# Antibody changes against a DUF3024 family protein

Target, a DUF3024 family protein: MAATGLPELDVARVVKYCASRVPDRLRHEIRVECDIAPRHVTICECRPPWREDLGPEWTRFPIARLYYTKKTGLWTLYWRDRHLKFHRYQFLDPSPHIQDLLDHIESSGDPIFWG

Starting antibody Fv, numbered sequentially along each chain: VH: QVQLVQSGAEVKKPGASVKVSCKASGFTISSSYIHWVRQAPGQRLEWMGWISVKIGITIYDAKFQGRVTITRDTSASTAYMELSSLRSEDTAVYYCARLNKEANALDVWGQGTLVTVSS VL: DIVMTQSPDSLAVSLGERATINCKSSQSISASKLASLRLAWYQQKPGQPPKLLIYWIFTRASGVPDRFSGSGSGTDFTLTISSLQAEDVAVYYCKQNLYGFTFGGGTKVEIK

Modelled complex:
């Protein structure tokens, strides 16, 4: 549902980022997708169902969360620990530009996101 | 044409500092991450750090933490690397390089700047 | 910190023959875990800056001839030059950027 209250262009940037993370030849066994919620977008690692006879749903494992604060217009980056709890990423200040967060997730070399 | 052009060779004494410039042309530097990599004579490439030109955040390798400062001047389309408290083992060619965000790899390299540290 | 170990340190290969360069990481950087493939190869010819050759383990950068290919997963990665040409005399470096940024020690390729 597009009526989340999130900036539509920013959400589109996250969707584009996720779609480009996996080379085409690997997309049948792993994908990166995002989950859109009223106040955040969650980047997920997705894998095909472990038994095909149980349905077509892929598993979705959260790896990062982009939280939007309407009062400030700022996006805040969260990372997920091994106990599935999200924590504010303290090395990047909140930003009005979601691309700053995506660039940091991709390019910082911090294993917390992809490790 | 996309390129990075670095300042010329430098000769320095131990204890001095050096500041190398890296000027971009043919692309918008403000959307880029600029990395600095050095190579001592006959040695491997050694990563030093990067700057997000847009937001000014830097990350440095632990080996250089406290001695290296990476900065930028967006209006001049230029990044800078300053290394202080120079020693003879800092003699190297210093490269700047642009990160290609789609490839997550360094796709444009400067020509290199030889810094010689000798007494 | 992650260590990238290349082998051999140098190799001599006859023109037109296959050259194989190995790179081993101290920790896994397999794409199967994270979808993002954070292993690249660089070529450095004498007196020149490095040049991006392969990224995402196996994707050739623009303008790189088909004779260059990359493969590997987990901790073991390979750069292959299927038919060595004179212009391929260079030092080849692998680089990872999943755990910081680390270059391998380099492999010097020469004509036998």
């Amino acid at each position: 549902m597009a009526a989340t209250g999130l900036p539509e262009l920013d959400v589109a940037r996250v969707v584009k980022y996720c779609a480009s993370r996996v080379p085409d030849r690997l997309r049948h066994e792993i994908r990166v997708e995002c989950d859109i919620a009223p106040r955040h977008v969650t980047i997920c690692e997705c894998r095909p169902p472990w038994r095909e006879d149980l349905g077509p749903e892929w598993t979705r494992f959260p790896i990062a969360r982009l939280y939007y604060t309407k009062k400030t217009g700022l996006w805040t980056l969260y990372w997920r620990d091994r106990h599935l709890k999200f924590h504010r990423y303290q090395f990047l200040d909140p930003s009005p530009h979601i691309q700053d967060l995506l660039d940091h997730i991709e390019s910082s070399g911090d294993p917390i996101f992809w490790g | 044409q996309v390129q990075l052009v670095q300042s010329g060779a430098e000769v320095k004494k131990p204890g001095a500092s050096v500041k190398v410039s890296c000027k971009a042309s043919g692309f918008t530097i403000s959307s880029s991450y600029i990395h600095w990599v050095r190579q001592a004579p006959g040695q491997r490439l050694e990563w030093m750090g990067w700057i997000s030109v847009k937001i000014g955040i830097t990350i440095y390798d632990a080996k250089f933490q406290g001695r290296v400062t990476i900065t930028r001047d967006t209006s001049a389309s230029t990044a800078y690397m300053e290394l202080s408290s120079l020693r003879s083992e800092d003699t190297a060619v210093y490269y700047c390089a642009r990160l290609n965000k789609e490839a997550n790899a360094l796709d444009v390299w400067g020509q290199g700047t030889l810094v010689t540290v000798s007494s | 910190d992650i260590v990238m170990t290349q082998s051999p340190d140098s190799l001599a290969v006859s023109l037109g023959e296959r050259a194989t360069i190995n790179c081993k990481s101290s920790q896994s950087i397999s794409a199967s875990k994270l979808a993002s493939l954070r292993l690249a190869w660089y070529q450095q010819k004498p007196g020149q800056p490095p040049k991006l050759l392969i990224y995402w383990i196996f994707t050739r950068a623009s303008g790189v001839p088909d004779r260059f290919s990359g493969s590997g997963s987990g901790t073991d990665f390979t750069l292959t030059i299927s038919s060595l040409q004179a212009e391929d005399v260079a030092v080849y470096y692998c680089k990872q950027n999943l755990y910081g940024f680390t270059f391998g020690g380099g492999t010097k390729v020469e004509i036998k």

All structures and outcomes here are computed predictions, not laboratory measurements.

## Round 1

Problem: With the starting design as the reference, what follows from changing light-chain phenylalanine 58 to lysine and phenylalanine 101 to aspartate?

Solution: A much weaker binder is expected. In the reference, light-chain Phe58 rests against target Arg25, and Phe101 against target Ser108 and Gly109. Charged groups may replace these rings poorly, but the variant cannot be placed reliably.

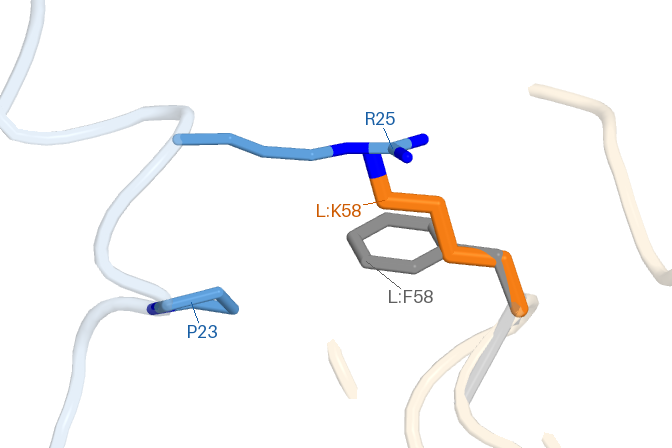
Light-chain phenylalanine 58 (gray) to lysine (orange), overlaid on the reference pose, with target Pro23 and Arg25 (blue). In every panel, a dashed line is a polar contact in that particular model; the text counts only contacts that most of the models share.

## Round 2

Problem: What about light-chain leucine 37 to tyrosine, arginine 38 to lysine and phenylalanine 101 to tyrosine?

Solution: This variant is expected to bind much more weakly. Light-chain Leu37 originally touches target Pro23, while Arg38 grips target Glu106 by side chain and backbone and lies against Trp114. Lysine keeps the charge but lacks arginine's flat, hydrogen-bonding end. That may matter, though the new contacts are uncertain.

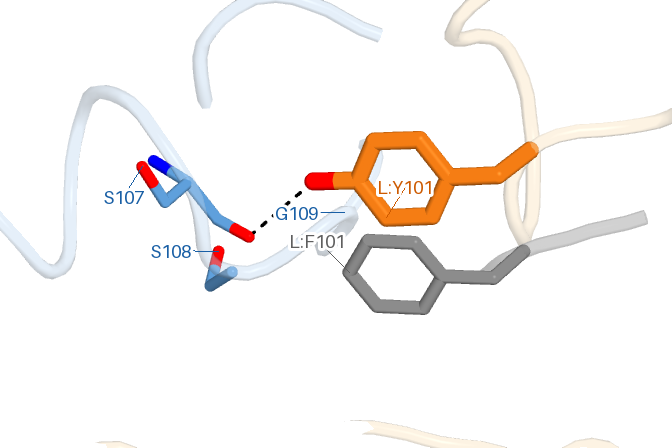
Light-chain phenylalanine 101 to tyrosine, beside target Ser107, Ser108 and Gly109.

## Round 3

Problem: How do heavy-chain asparagine 104 to glutamine and light-chain lysine 33 to asparagine fare?

Solution: They give a much weaker predicted binder. Heavy-chain Asn104 hydrogen-bonds to the backbone and side chain of target Glu106, whereas light-chain Lys33 only grazes the target. The longer glutamine may misalign those bonds, but no dependable pose confirms this.

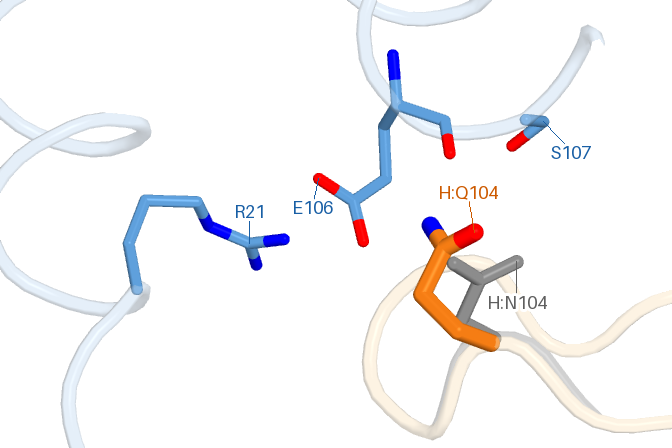
Heavy-chain asparagine 104 to glutamine, overlaid on the reference pose near target Arg21, Glu106 and Ser107.

## Round 4

Problem: What comes of light-chain lysine 33 to serine, phenylalanine 58 to leucine and glycine 100 to tyrosine?

Solution: The design is expected to be a weaker binder. Light-chain Gly100 shares a backbone hydrogen bond with target Gly109, a close approach that tyrosine could obstruct. The variant's placement is unclear, and the other changes may contribute.

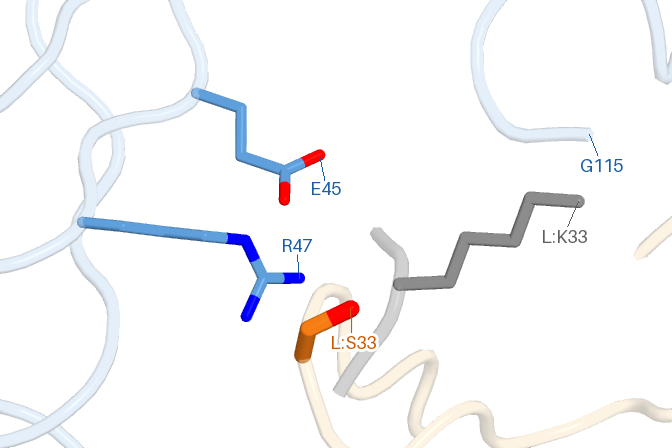
Light-chain lysine 33 to serine, overlaid on the reference pose near target Glu45, Arg47 and Gly115.

## Round 5

Problem: What happens with light-chain leucine 37 to phenylalanine and phenylalanine 101 to methionine?

Solution: Predicted binding is much weaker. Both replacements remain hydrophobic, so shape may matter where the originals meet target Pro23, Ser108 and Gly109. No trustworthy pose shows which contact suffers.

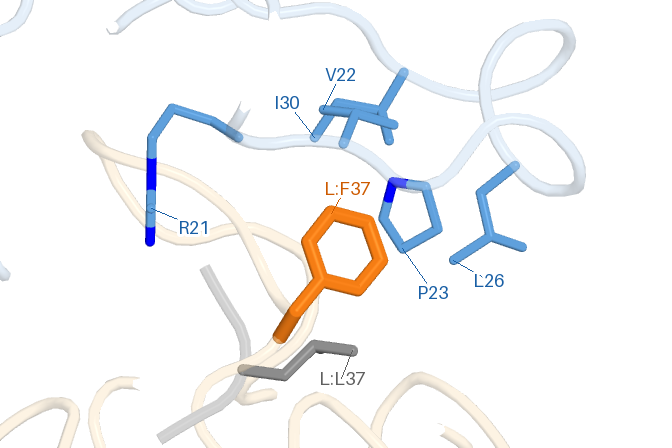
Light-chain leucine 37 to phenylalanine, near target Pro23, Leu26 and Ile30.

## Round 6

Problem: How does the design respond to heavy-chain leucine 99 to phenylalanine and glutamate 102 to aspartate?

Solution: It is expected to be a much stronger binder and becomes the reference. Heavy-chain Asp102 forms a salt bridge with target Arg21, which glutamate only brushes, suggesting that the shorter acid positions its charge better. Heavy-chain Phe99 retains leucine's contact with target Ser107. Elsewhere, heavy-chain Tyr33 gains a hydrogen bond to target His104, and light-chain Ala35 leaves target Ile30. Neither change can be credited alone.

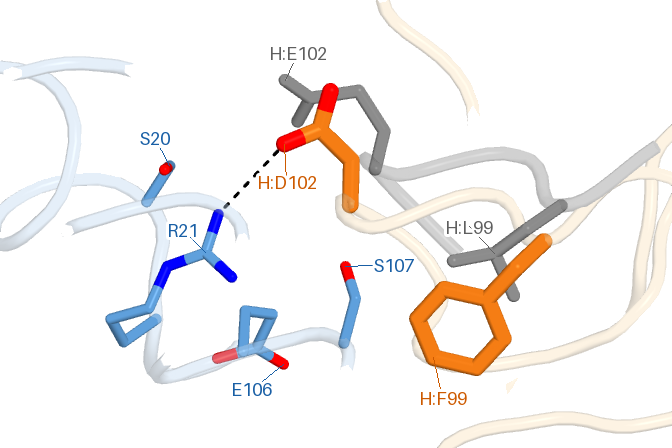
Heavy-chain leucine 99 to phenylalanine and glutamate 102 to aspartate, with target Arg21 and Ser107.

## Round 7

Problem: What follows from light-chain leucine 34 to serine and phenylalanine 58 to valine?

Solution: The prediction is a much weaker binder. In the reference, light-chain Leu34 nestles among target Arg21, Ile30, Val32 and Trp114, while light-chain Phe58 covers target Pro23, Arg25 and Leu26. Smaller side chains probably sacrifice nonpolar contact, although their placement is unresolved.

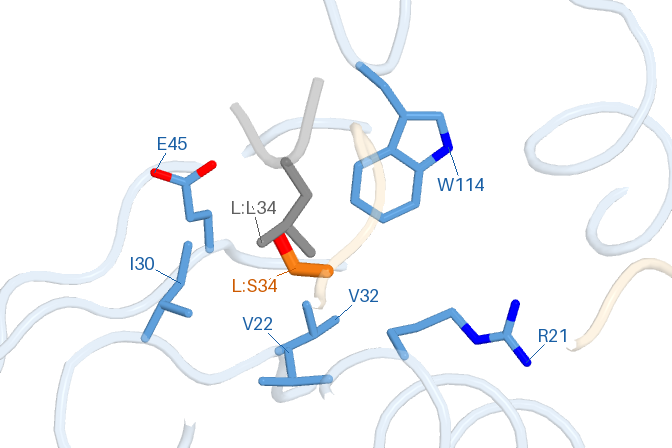
Light-chain leucine 34 to serine, overlaid on the reference pose near target Ile30, Val32 and Trp114.

## Round 8

Problem: What about heavy-chain aspartate 102 to proline, with light-chain lysine 33 to histidine and phenylalanine 58 to methionine?

Solution: Much weaker binding is expected. Proline cannot keep the salt bridge to target Arg21, and methionine removes the ring beside target Pro23. Light-chain Lys33 bonds to target Glu45 through its backbone, but the variant's pose is too uncertain to say whether histidine does.

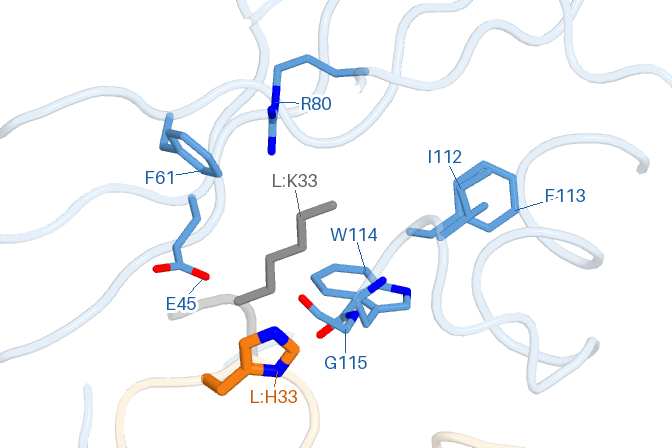
Light-chain lysine 33 to histidine, overlaid on the reference pose near target Glu45, Trp114 and Gly115.

## Round 9

Problem: How do heavy-chain asparagine 104 to serine and light-chain tyrosine 99 to serine fare?

Solution: Together they yield a much weaker predicted binder. Heavy-chain Ser104 still bonds to the side chain of target Glu106 but loses its backbone. Light-chain Ser99 gives up tyrosine's contact with target Pro111 and merely skims Gly109. Both serines seem too short, and a contact gained between heavy-chain Ile57 and target Leu92 does not compensate.

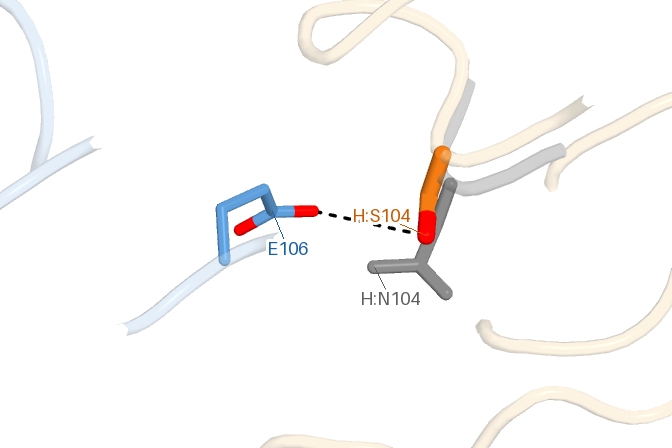
Heavy-chain asparagine 104 to serine, beside target Glu106.

## Round 10

Problem: What happens with heavy-chain tyrosine 33 to phenylalanine and lysine 54 to arginine?

Solution: A stronger binder is expected, and both changes enter the reference. Heavy-chain Phe33 stays against target Asp103 and Ser107 without the hydrogen bond to His104, so the hydroxyl appears dispensable. Heavy-chain Arg54 keeps the salt bridge to target Asp100 and now leans on His97, perhaps helped by its flat end. Their separate effects are unknown.

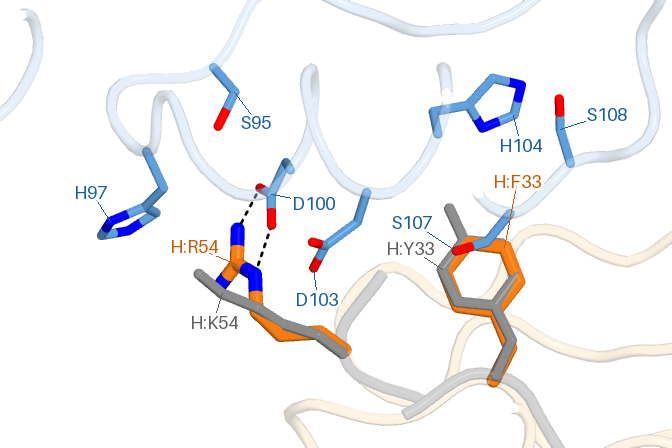
Heavy-chain tyrosine 33 to phenylalanine and lysine 54 to arginine, with target His97, Asp100, Asp103 and Ser107.

## Round 11

Problem: What comes of heavy-chain lysine 101 to methionine and aspartate 102 to tryptophan?

Solution: This design is expected to be a much weaker binder. Heavy-chain Lys101 and Asp102 form salt bridges with target Asp103 and Arg21, respectively. Neutral replacements can form neither, a likely explanation even without a reliable pose.

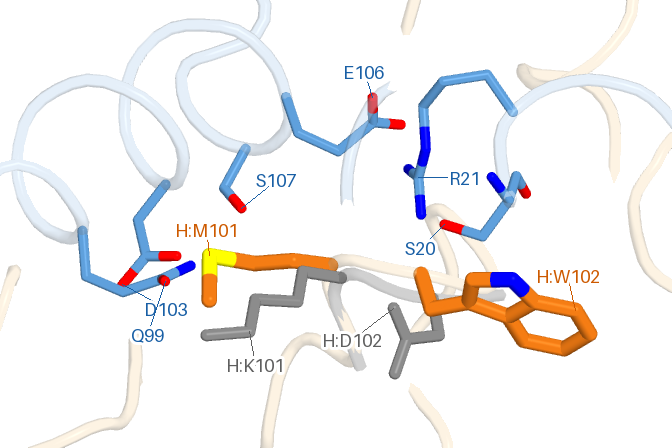
Heavy-chain lysine 101 to methionine and aspartate 102 to tryptophan, overlaid on the reference pose near target Arg21 and Asp103.

## Round 12

Problem: What about light-chain serine 30 to glycine, alanine 31 to lysine and lysine 33 to arginine?

Solution: Predicted binding is stronger, making this the reference. Light-chain Arg33 turns lysine's glancing contact with target Glu29 into a salt bridge, while light-chain Gly30 and Lys31 only brush the target. Light-chain Leu34 gains contact with target Val22 and Ile30, and light-chain Leu98 with target Gly115. The changes may jointly seat the loop better.

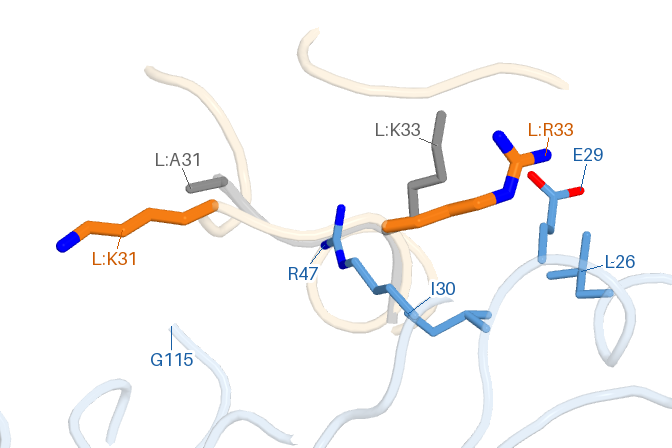
Light-chain lysine 33 to arginine and alanine 31 to lysine, with target Glu29, Arg47 and Gly115.

## Round 13

Problem: How do light-chain arginine 38 to threonine and glycine 100 to serine affect the design?

Solution: It becomes a much weaker predicted binder. Threonine removes a positive charge near target Arg21, but also the side chain that pairs with Glu106 and lies against Trp114. Serine might disturb the backbone bond to target Gly109. The resulting arrangement is uncertain.

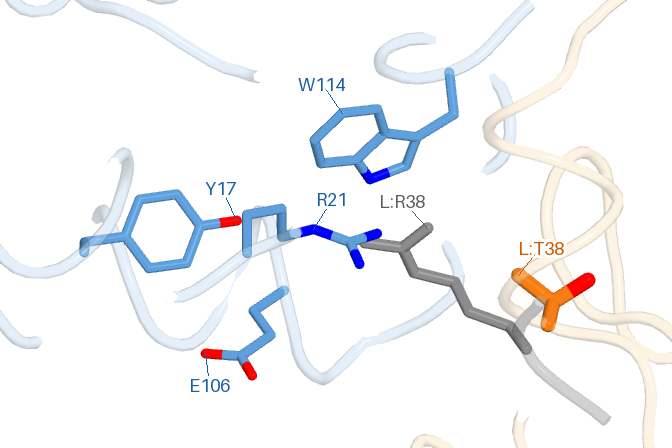
Light-chain arginine 38 to threonine, with target Tyr17, Arg21, Glu106 and Trp114.

## Round 14

Problem: What follows from heavy-chain serine 30 to threonine and light-chain phenylalanine 101 to histidine?

Solution: A much weaker binder is expected. Heavy-chain position 30 makes no lasting target contact either way, which points tentatively to light-chain His101. This more polar ring only grazes target Ser108 and Gly109, where phenylalanine fits closely. The salt bridge between light-chain Arg33 and target Glu29 also disappears, which the local contacts do not explain.

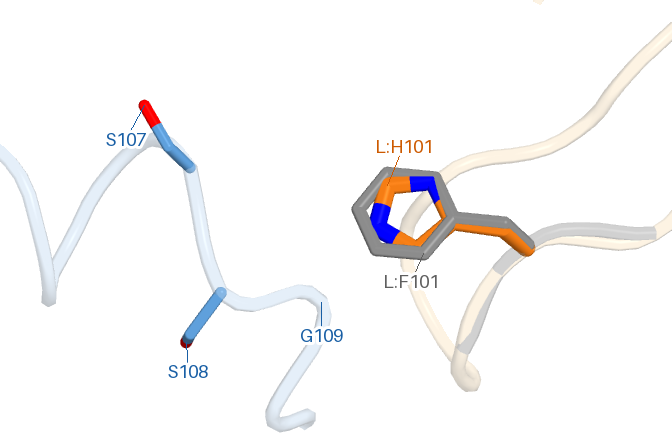
Light-chain phenylalanine 101 to histidine, beside target Ser107, Ser108 and Gly109.

## What the predictions favor

The best design carries the changes from rounds 6, 10 and 12 and is expected to be a much stronger binder than the start, with a confidently modelled interface.

Final sequence: VH: QVQLVQSGAEVKKPGASVKVSCKASGFTISSSFIHWVRQAPGQRLEWMGWISVRIGITIYDAKFQGRVTITRDTSASTAYMELSSLRSEDTAVYYCARFNKDANALDVWGQGTLVTVSS VL: DIVMTQSPDSLAVSLGERATINCKSSQSIGKSRLASLRLAWYQQKPGQPPKLLIYWIFTRASGVPDRFSGSGSGTDFTLTISSLQAEDVAVYYCKQNLYGFTFGGGTKVEIK

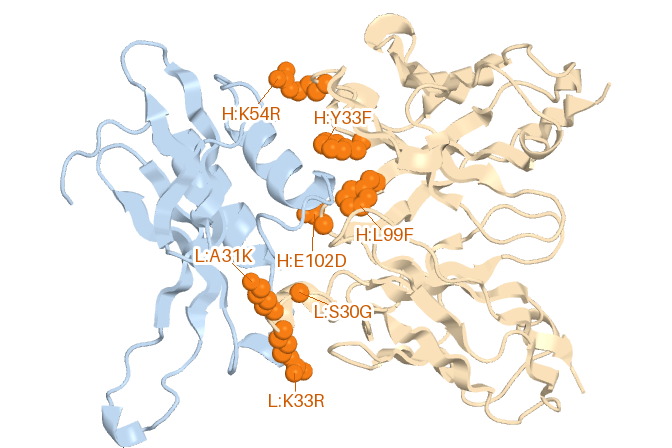
The final complex, with the target pale blue, the binder pale orange and side chains that differ from the start as orange spheres.

The predictions favor complementary charges: heavy-chain Arg54, Lys101 and Asp102 facing target Asp100, Asp103 and Arg21, and light-chain Arg33 and Arg38 facing target Glu29 and Glu106. The short amide of heavy-chain Asn104 also holds that Glu106.

They also favor aromatic rings: heavy-chain Phe33 and Phe99 at target Ser107, and light-chain Phe58, Tyr99 and Phe101 at target Pro23, Pro111 and Ser108, respectively. Nonpolar light-chain Leu34 and Leu98 suit target Trp114, and Leu37 suits target Leu26, while light-chain Gly100 appears to leave room for a backbone bond to target Gly109.

Because every round combines changes, advice on single positions remains an inference. The predictions argue against neutralizing the salt bridges, shrinking the nonpolar contacts, resizing heavy-chain Asn104, enlarging light-chain Gly100, or replacing light-chain Phe58 or Phe101.